# Tuning a minibinder against a Companilactobacillus lipoyl-binding domain

The target is a lipoyl-binding domain-containing protein from Companilactobacillus, or one domain of it: MAIDKYLWVEKGDDTTRIGLTAAGQEALGKVKFIDLPVVGREIKVGDSTGEVEAQKAVIEFESPVSGTIVKVNDKLTDNPELLNGSEKDAWLFEVNN

The starting design is a 63-residue helical minibinder: SNAELVAIERELRPLWRRARERMSPRMKELKKEVKELLSQGDFDRAREVIEEYRRAIEEAERQ

Folding the sequences together gives this model.
């Protein structure tokens, strides 16, 4: 899935964080399950980094950035509904800068 | 190596997809263990746990 409008990118000093925009959350509906990338993986723009299953769709999300995965939102394993909350809470992974 | 990590992740995605509607508490724990081992670079141990996960899926599918 090309997700230019469905993901946000927040560049910080040491890391860049990726998450779901409000449009992405609305397109998915209620999230049931998410598979996140493994920490330590090197990724390029366009690489498939995980999969989300939701009420309206099952999609693989592609990375909008390149880098090494340094952190994932571990809360999503047991609390996938966070992806239906605020955009701040709907973050997926971080890469190093 | 990153190449081995990526290869294992590609192998796992259809496995996760296959299991997601039959996920038991044990399968959740095994998946978590696989992710941790892969992050630590312990690919040999991760592959052992992946095989345990495959057997758990097969058992769930028989029921």
């Amino acid at each position: 899935m090309a997700i230019d409008k469905y993901l946000w990118v927040e560049k910080g000093d040491d890391t860049t964080r990726i998450g779901l925009t409000a449009a992405g959350q609305e397109a998915l509906g209620k999230v049931k399950f998410i598979d996140l990338p493994v920490v330590g993986r090197e990724i390029k723009v366009g690489d498939s980094t995980g999969e989300v299953e939701a009420q309206k769709a099952v999609i693989e999300f592609e990375s909008p950035v390149s880098g090494t995965i340094v952190k994932v939102n571990d809360k999503l394993t047991d609390n996938p509904e966070l992806l239906n909350g605020s955009e701040k809470d709907a973050w997926l992974f971080e890469v190093n800068n | 190596s990153n190449a081995e990590l990526v290869a294992i992740e590609r192998e796992l995605r259809p496995l996760w997809r296959r299991a997601r509607e039959r996920m038991s508490p044990r399968m959740k724990e095994l998946k978590k263990e696989v992710k941790e081992l892969l992050s630590q670079g312990d690919f040999d141990r991760a592959r052992e746990v992946i095989e345990e996960y495959r057997r758990a899926i097969e058992e769930a599918e028989r029921q």

The binder's first two helices lie against the target's strands and loops. The target offers acidic side chains (Asp35, Glu51, Glu53, Glu60), hydrophobic ones (Phe33, Val38), a positive Arg41 and accessible backbone between Leu36 and Glu42. All structures and binding outcomes here are computed predictions, with no measurements behind them.

Each variant is built on and compared with the template, meaning the best design so far.

## 1. R17E

Binder Arg17, in helix 1, forms salt bridges with target Glu51 and Glu60. When R17E is introduced into the template, predicted binding declines. The variant has no reliable docked structure, but the likely cause is repulsion from placing a carboxylate among acids. Arg17 stays.

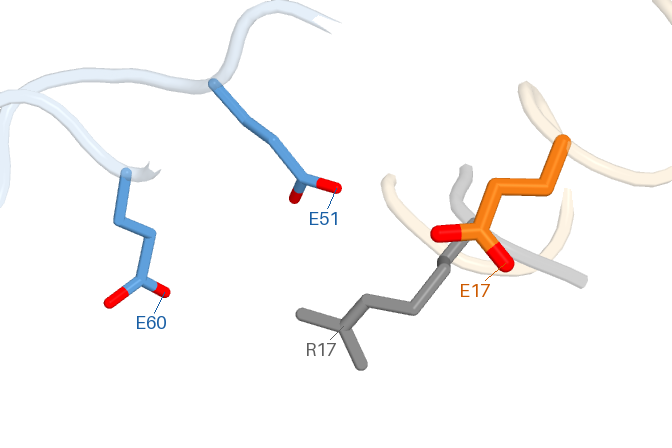
R17E beside target Glu51 and Glu60, with the old side chain gray, the new one orange and target residues blue. These views use one predicted model apiece and draw its polar contacts as dashes; the description keeps to bonds found in a majority of the models.

## 2. N2R

Binder Asn2, at the start of helix 1, rests against target Glu42 and hydrogen-bonds to its backbone. The affinity prediction for N2R is a decline from the template. No dependable binding geometry emerges. Arginine looks suited to a nearby glutamate, but may be too long to preserve the short amide's backbone bond.

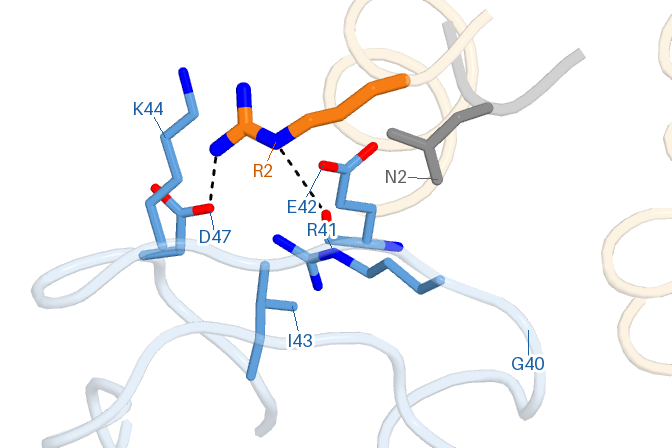
N2R near target Gly40, Arg41, Glu42 and Asp47.

## 3. S24N

Binder Ser24 sits in the loop after helix 1, without lasting target contact. The S24N variant's affinity is estimated to be close to the template's. Asn24 also stays clear of the target, which probably explains the tolerance. Binder Arg13 picks up target Asp35 and binder Arg20 meets target Phe33, with no net benefit, so the change is not kept.

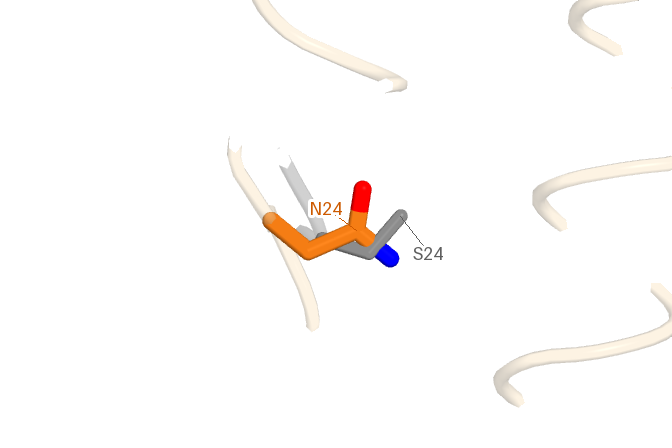
S24N, with no target residue near enough to be drawn.

## 4. R13L

Binder Arg13, in helix 1, pairs with target Glu60 and hydrogen-bonds to Ser48, but also lies near the target's positive Arg41. The R13L variant is predicted to bind about as well as the template. Leu13 leans on target Glu51, and binder Trp16 reaches target Phe33. New packing and relief from repulsion may offset the lost polar bonds. The template is unchanged.

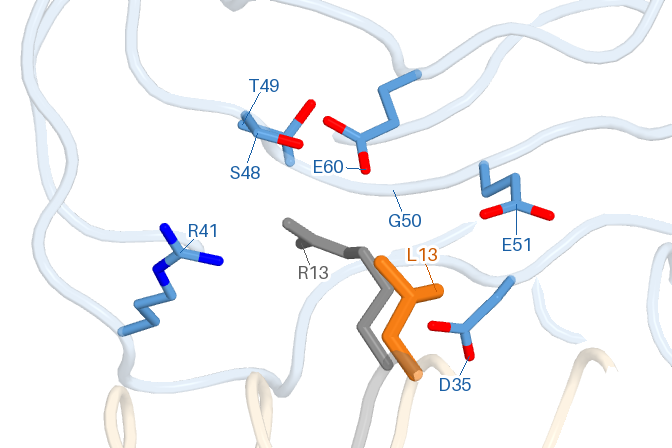
R13L among target Arg41, Ser48, Glu51 and Glu60.

## 5. R17K

This change shortens the binder side chain that bridges target Glu51 and Glu60, while keeping its charge. With R17K in the template, modelled binding holds steady.

Lys17 keeps the Glu51 bridge, loses Glu60 and touches target Phe33, as does binder Trp16. Binder Arg13 trades target Ser48 for Asp35 and Glu51. Read alongside R17E, this suggests that charge matters more here than arginine's shape. The change is not adopted.

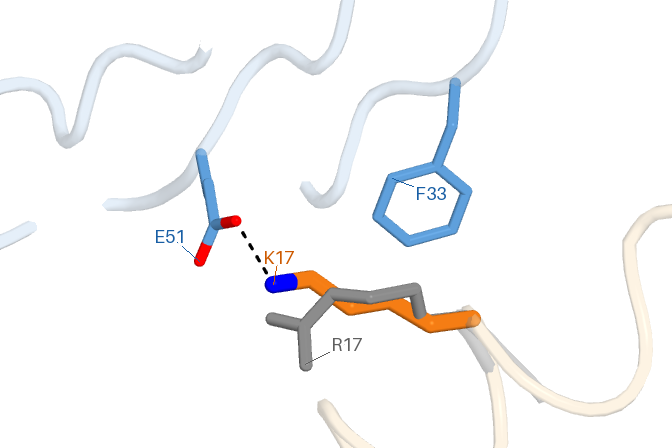
R17K near target Phe33 and Glu51, with the old binder laid onto the new pose.

## 6. E9W and R20H

In helix 1, binder Glu9 touches target Val38, hydrogen-bonds to its backbone and pairs with Arg41. Binder Arg20 bridges target Glu51 and Glu53. For E9W with R20H, the prediction is a drop in affinity from the template.

The binder cannot be placed with confidence. Both changes probably remove salt bridges, and tryptophan may crowd the target loop, but their effects cannot be separated.

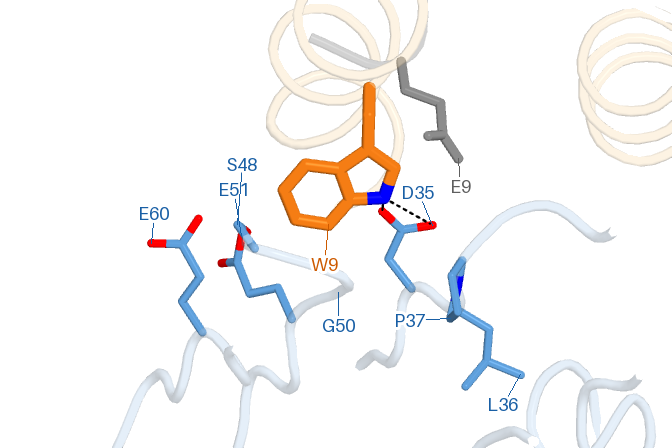
E9W with target Asp35, Leu36, Pro37 and Ser48.

## 7. V6Q and K35F

Binder Val6, in helix 1, lies against target Arg41. Binder Lys35, in helix 2, pairs with target Asp35 and hydrogen-bonds to the Leu36 backbone. The V6Q/K35F variant's affinity is estimated to be lower than the template's.

Its docking is uncertain. Phenylalanine can make neither of lysine's polar bonds, which is a plausible cause, though glutamine could also disturb the packing at position 6.

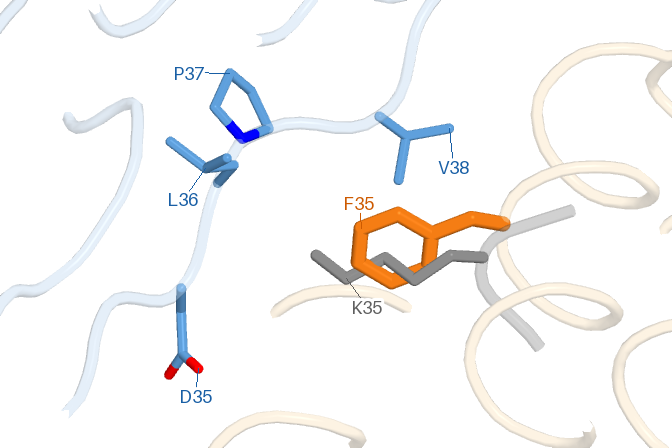
K35F beside target Asp35, Leu36, Pro37 and Val38.

## 8. N2E

This change puts an acid where binder Asn2 bonds to the backbone of target Glu42. The N2E variant is predicted to bind worse than the template, and it yields no trustworthy complex. Since both charges fare poorly here, losing the compact neutral amide is a likelier explanation than repulsion alone.

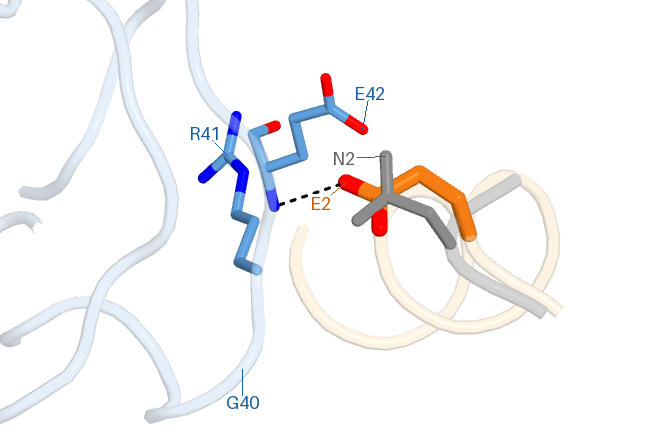
N2E beside target Gly40, Arg41 and Glu42.

## 9. R13K

Lysine keeps the charge of binder Arg13 but lacks the guanidinium group that reaches target Ser48 and Glu60, close to Arg41. When R13K is introduced, predicted binding improves greatly, and this variant becomes the template.

Lys13 itself only grazes target Glu51. Binder Trp16, however, now settles against target Phe33, Ile34 and Glu51. The benefit may therefore be indirect, with less repulsion from Arg41 and a better seat for the tryptophan. Reaching Phe33 alone brings no evident gain in variants 4 and 5, so the broader packing seems to matter.

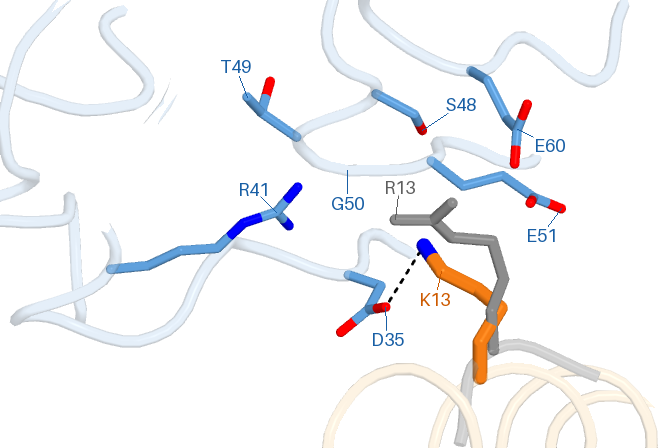
R13K among target Arg41, Ser48, Glu51 and Glu60.

## 10. E9I

Binder Glu9 touches target Val38, bonds to its backbone and pairs with Arg41. The affinity prediction for E9I is a decline from the new template. Ile9 still touches Val38 but makes neither polar bond, and binder Leu5 loses its own contact with that valine. A branched hydrophobic residue apparently fits this partly polar spot poorly.

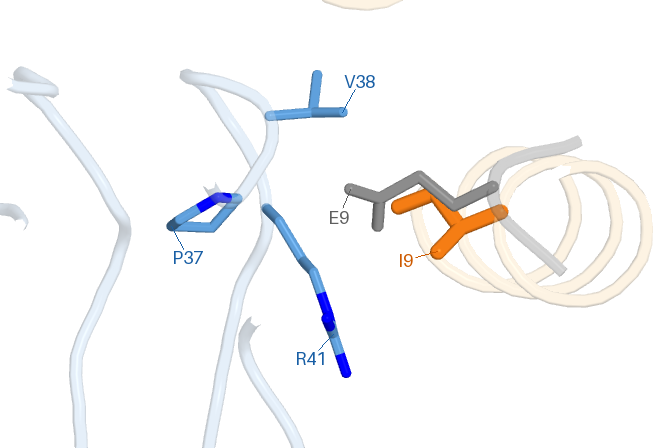
E9I beside target Pro37, Val38 and Arg41.

## 11. R17D

In this template, binder Arg17 pairs with target Glu51. The R17D variant's affinity is estimated to be lower than the template's. Asp17 puts negative charge beside Glu51, supporting the repulsion suspected for R17E. Binder Lys13 now pairs with Glu51, and binder Lys28 meets target Phe33 as Arg20 leaves it, but these shifts do not appear to compensate.

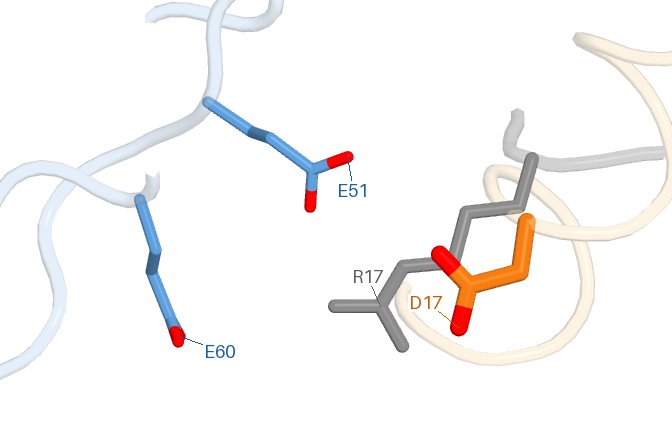
R17D near target Glu51 and Glu60.

## 12. M23Q

Binder Met23, in the loop after helix 1, rests on target Phe33 in this template. The M23Q variant is predicted to bind far worse.

Gln23 hardly reaches the ring, and binder Trp16 loses its packing against target Phe33, Ile34 and Glu51. Glutamine is similar in length but much more polar, so methionine probably supports a hydrophobic cluster that also positions the tryptophan. Met23 stays.

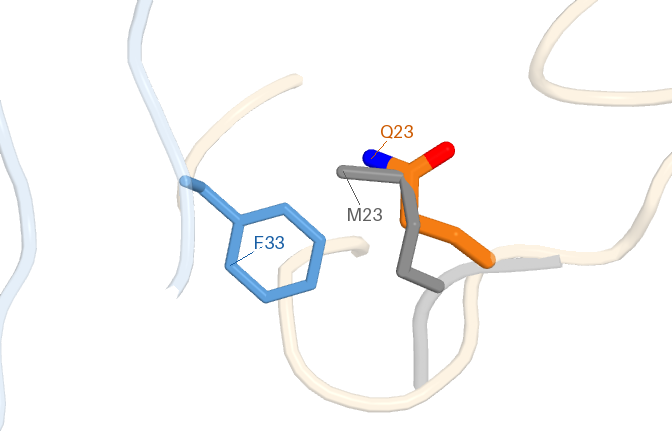
M23Q beside target Phe33.

## 13. R10K and K13R

In helix 1, binder Arg10 has no persistent target contact, and Lys13 just brushes target Glu51. When R10K and K13R enter the template together, computed binding falls sharply.

Lys10 remains uninvolved. Arg13 touches Glu51 and regains target Glu60, but again sits near Arg41. Binder Trp16 gains a hydrogen bond to target Asp35 while losing Ile34 and Glu51, and binder Met23 leaves target Phe33. This resembles variant 9 in reverse, although a contribution from R10K cannot be excluded.

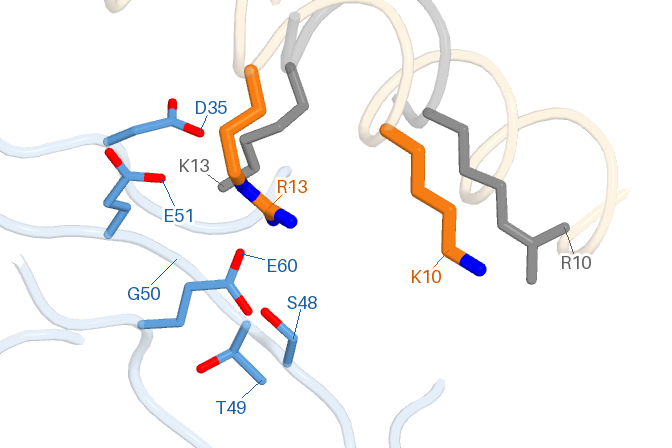
K13R and R10K with target Asp35, Ser48, Glu51 and Glu60.

## 14. K13R and K31Y

Binder Lys13 lightly touches target Glu51, while binder Lys31, in helix 2, pairs with target Asp35. For K13R with K31Y, the prediction is an improvement over the template, and both changes carry forward.

Tyr31 hydrogen-bonds to Asp35 and lies against both it and target Thr77. Neighbouring binder Lys32 also reaches Thr77 and pairs with target Asp78, extending the interface onto a target helix. Arg13 now bridges target Asp35 and Glu60 and touches Gly50, without the close approach to Arg41.

With Arg13 restored, this design differs from the start only by K31Y, so tyrosine accounts for the predicted gain over the start. Its ring probably supplies broader packing while its hydroxyl preserves a polar link to Asp35.

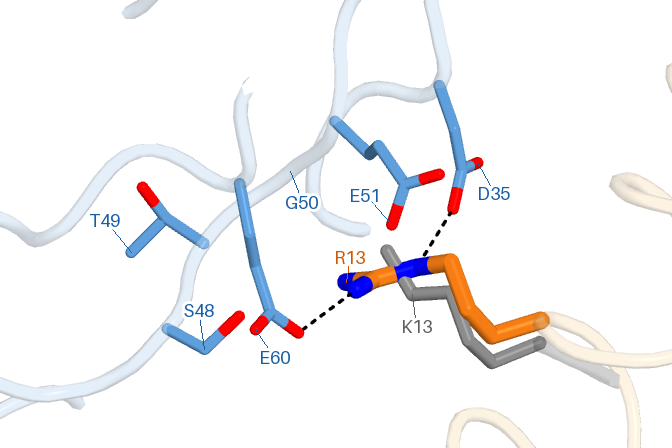
K13R among target Asp35, Gly50, Glu51 and Glu60.

## 15. R13K and V49T

Binder Arg13 bridges target Asp35 and Glu60, while binder Val49, in helix 3, lies outside the interface. The R13K/V49T variant's affinity is estimated to be close to the template's.

Lys13 keeps the Asp35 bridge, Thr49 makes no lasting contact, and binder Asn2 adds contacts with target Gly40 and Arg41. Unless V49T masks a gain, lysine's earlier advantage seems to vanish once Tyr31 is present. Neither change is kept.

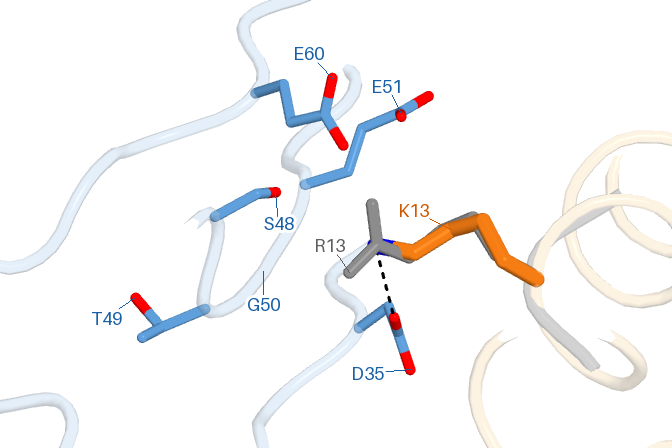
R13K near target Asp35, Gly50 and Glu60.

## 16. N2H and K35W

Binder Asn2 bonds to the backbone of target Glu42. Binder Lys35 bonds to the backbone of target Leu36, pairs with Asp35 and touches Val38. The N2H/K35W variant is expected to bind far worse than the template.

No convincing bound arrangement is found. The rings may disrupt backbone hydrogen bonds on both helices' side of the interface, but the loss cannot be assigned to either change.

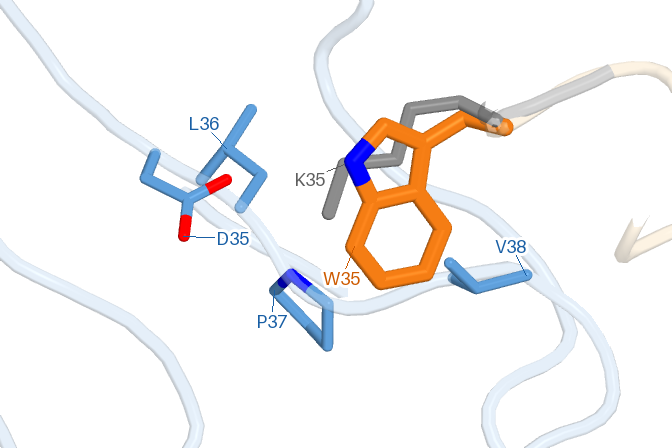
K35W near target Asp35, Leu36 and Val38, with the variant laid onto the earlier design's pose.

## 17. E9D

This change shortens binder Glu9, the acid that engages target Arg41 and the Val38 backbone, by a methylene group. When E9D is introduced, predicted binding improves, and the variant becomes the template.

Asp9 touches Val38 but loses both polar bonds. Binder Asn2 gains a backbone bond to target Gly40 and packing against Arg41, and binder Ser39 bonds to the backbone of target Val39. Binder Arg13 and Lys35 shed some packing. Asp9's own contacts do not explain the gain. Perhaps a short polar residue lets its neighbours settle in a way that isoleucine does not.

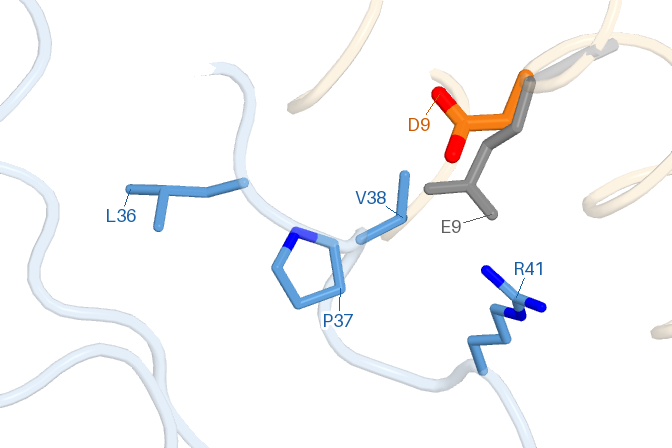
E9D beside target Leu36, Pro37, Val38 and Arg41.

## 18. R20L

Binder Arg20 lies against target Phe33 and Glu53 and forms salt bridges with Glu51 and Glu53. The affinity prediction for R20L shows no real departure from the template. Leu20 preserves the packing without the bridges, suggesting that nonpolar contact can stand in for charge here. The template keeps Arg20.

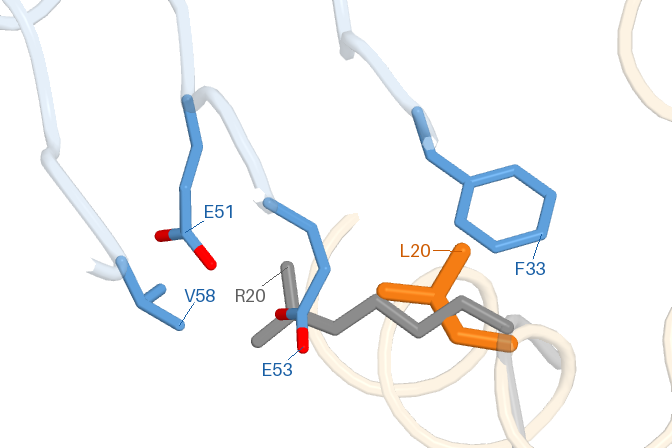
R20L among target Phe33, Glu51, Glu53 and Val58.

## 19. R13H and K35Y

Binder Arg13 bridges target Asp35 and Glu60, bonds to Ser48 and touches Gly50. Binder Lys35 engages target Asp35 and the Leu36 backbone. The R13H/K35Y variant's affinity is estimated to be far lower than the template's.

His13 hydrogen-bonds to Asp35, while Tyr35 keeps the backbone bond and touches target Pro37 and Val38. Binder Leu5 and Asp9 gain contacts, but Asn2 loses its bonds to target Gly40 and Glu42. Removing positive charge around Asp35 is a likely cause, though neither change is isolated.

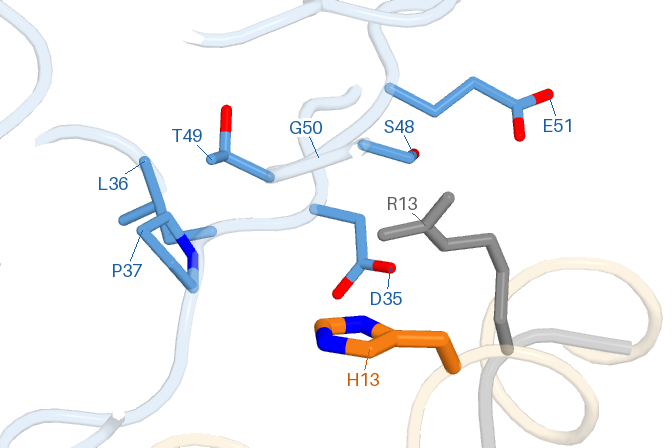
R13H among target Asp35, Ser48, Gly50 and Glu51.

## What the predictions favor

The best design is variant 17, which carries E9D and K31Y and is predicted to bind far better than the start: SNAELVAIDRELRPLWRRARERMSPRMKELYKEVKELLSQGDFDRAREVIEEYRRAIEEAERQ

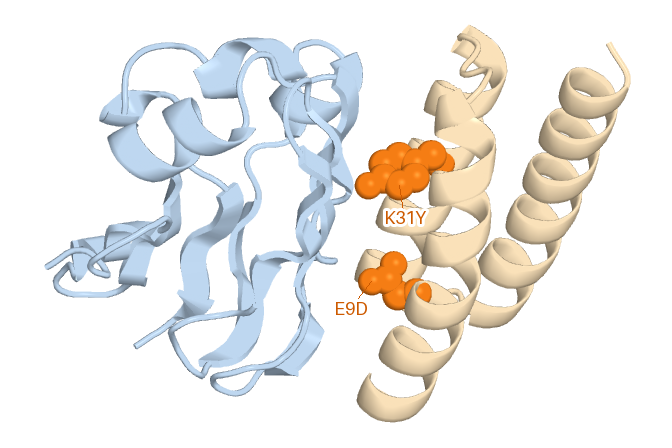
The final complex, with the target pale blue, the binder pale orange and the side chains changed by E9D and K31Y as orange spheres.

The predictions favor hydrophobic cover for target Phe33, supplied by binder Trp16, Met23 and either arginine or leucine at position 20. They also favor tyrosine at binder position 31, which engages target Asp35 and, together with binder Lys32, reaches the target helix at Thr77 and Asp78.

Positive residues suit the target's acids. Binder position 17 takes arginine or lysine, as does position 13, where the preference appears to depend on the surrounding sequence. Binder Lys35 is worth keeping, although its aromatic replacements appear only alongside other changes. Along target Val38 to Glu42, the favored arrangement has short polar binder residues (Asn2, Asp9, Ser39), with Leu5, Val6 and Leu38 providing packing.

On the binder, the predictions argue against acids at position 17, long charged residues at 2, isoleucine at 9 and a polar replacement such as glutamine at 23. Any change that pulls Trp16 away from target Ile34 and Glu51 also deserves caution.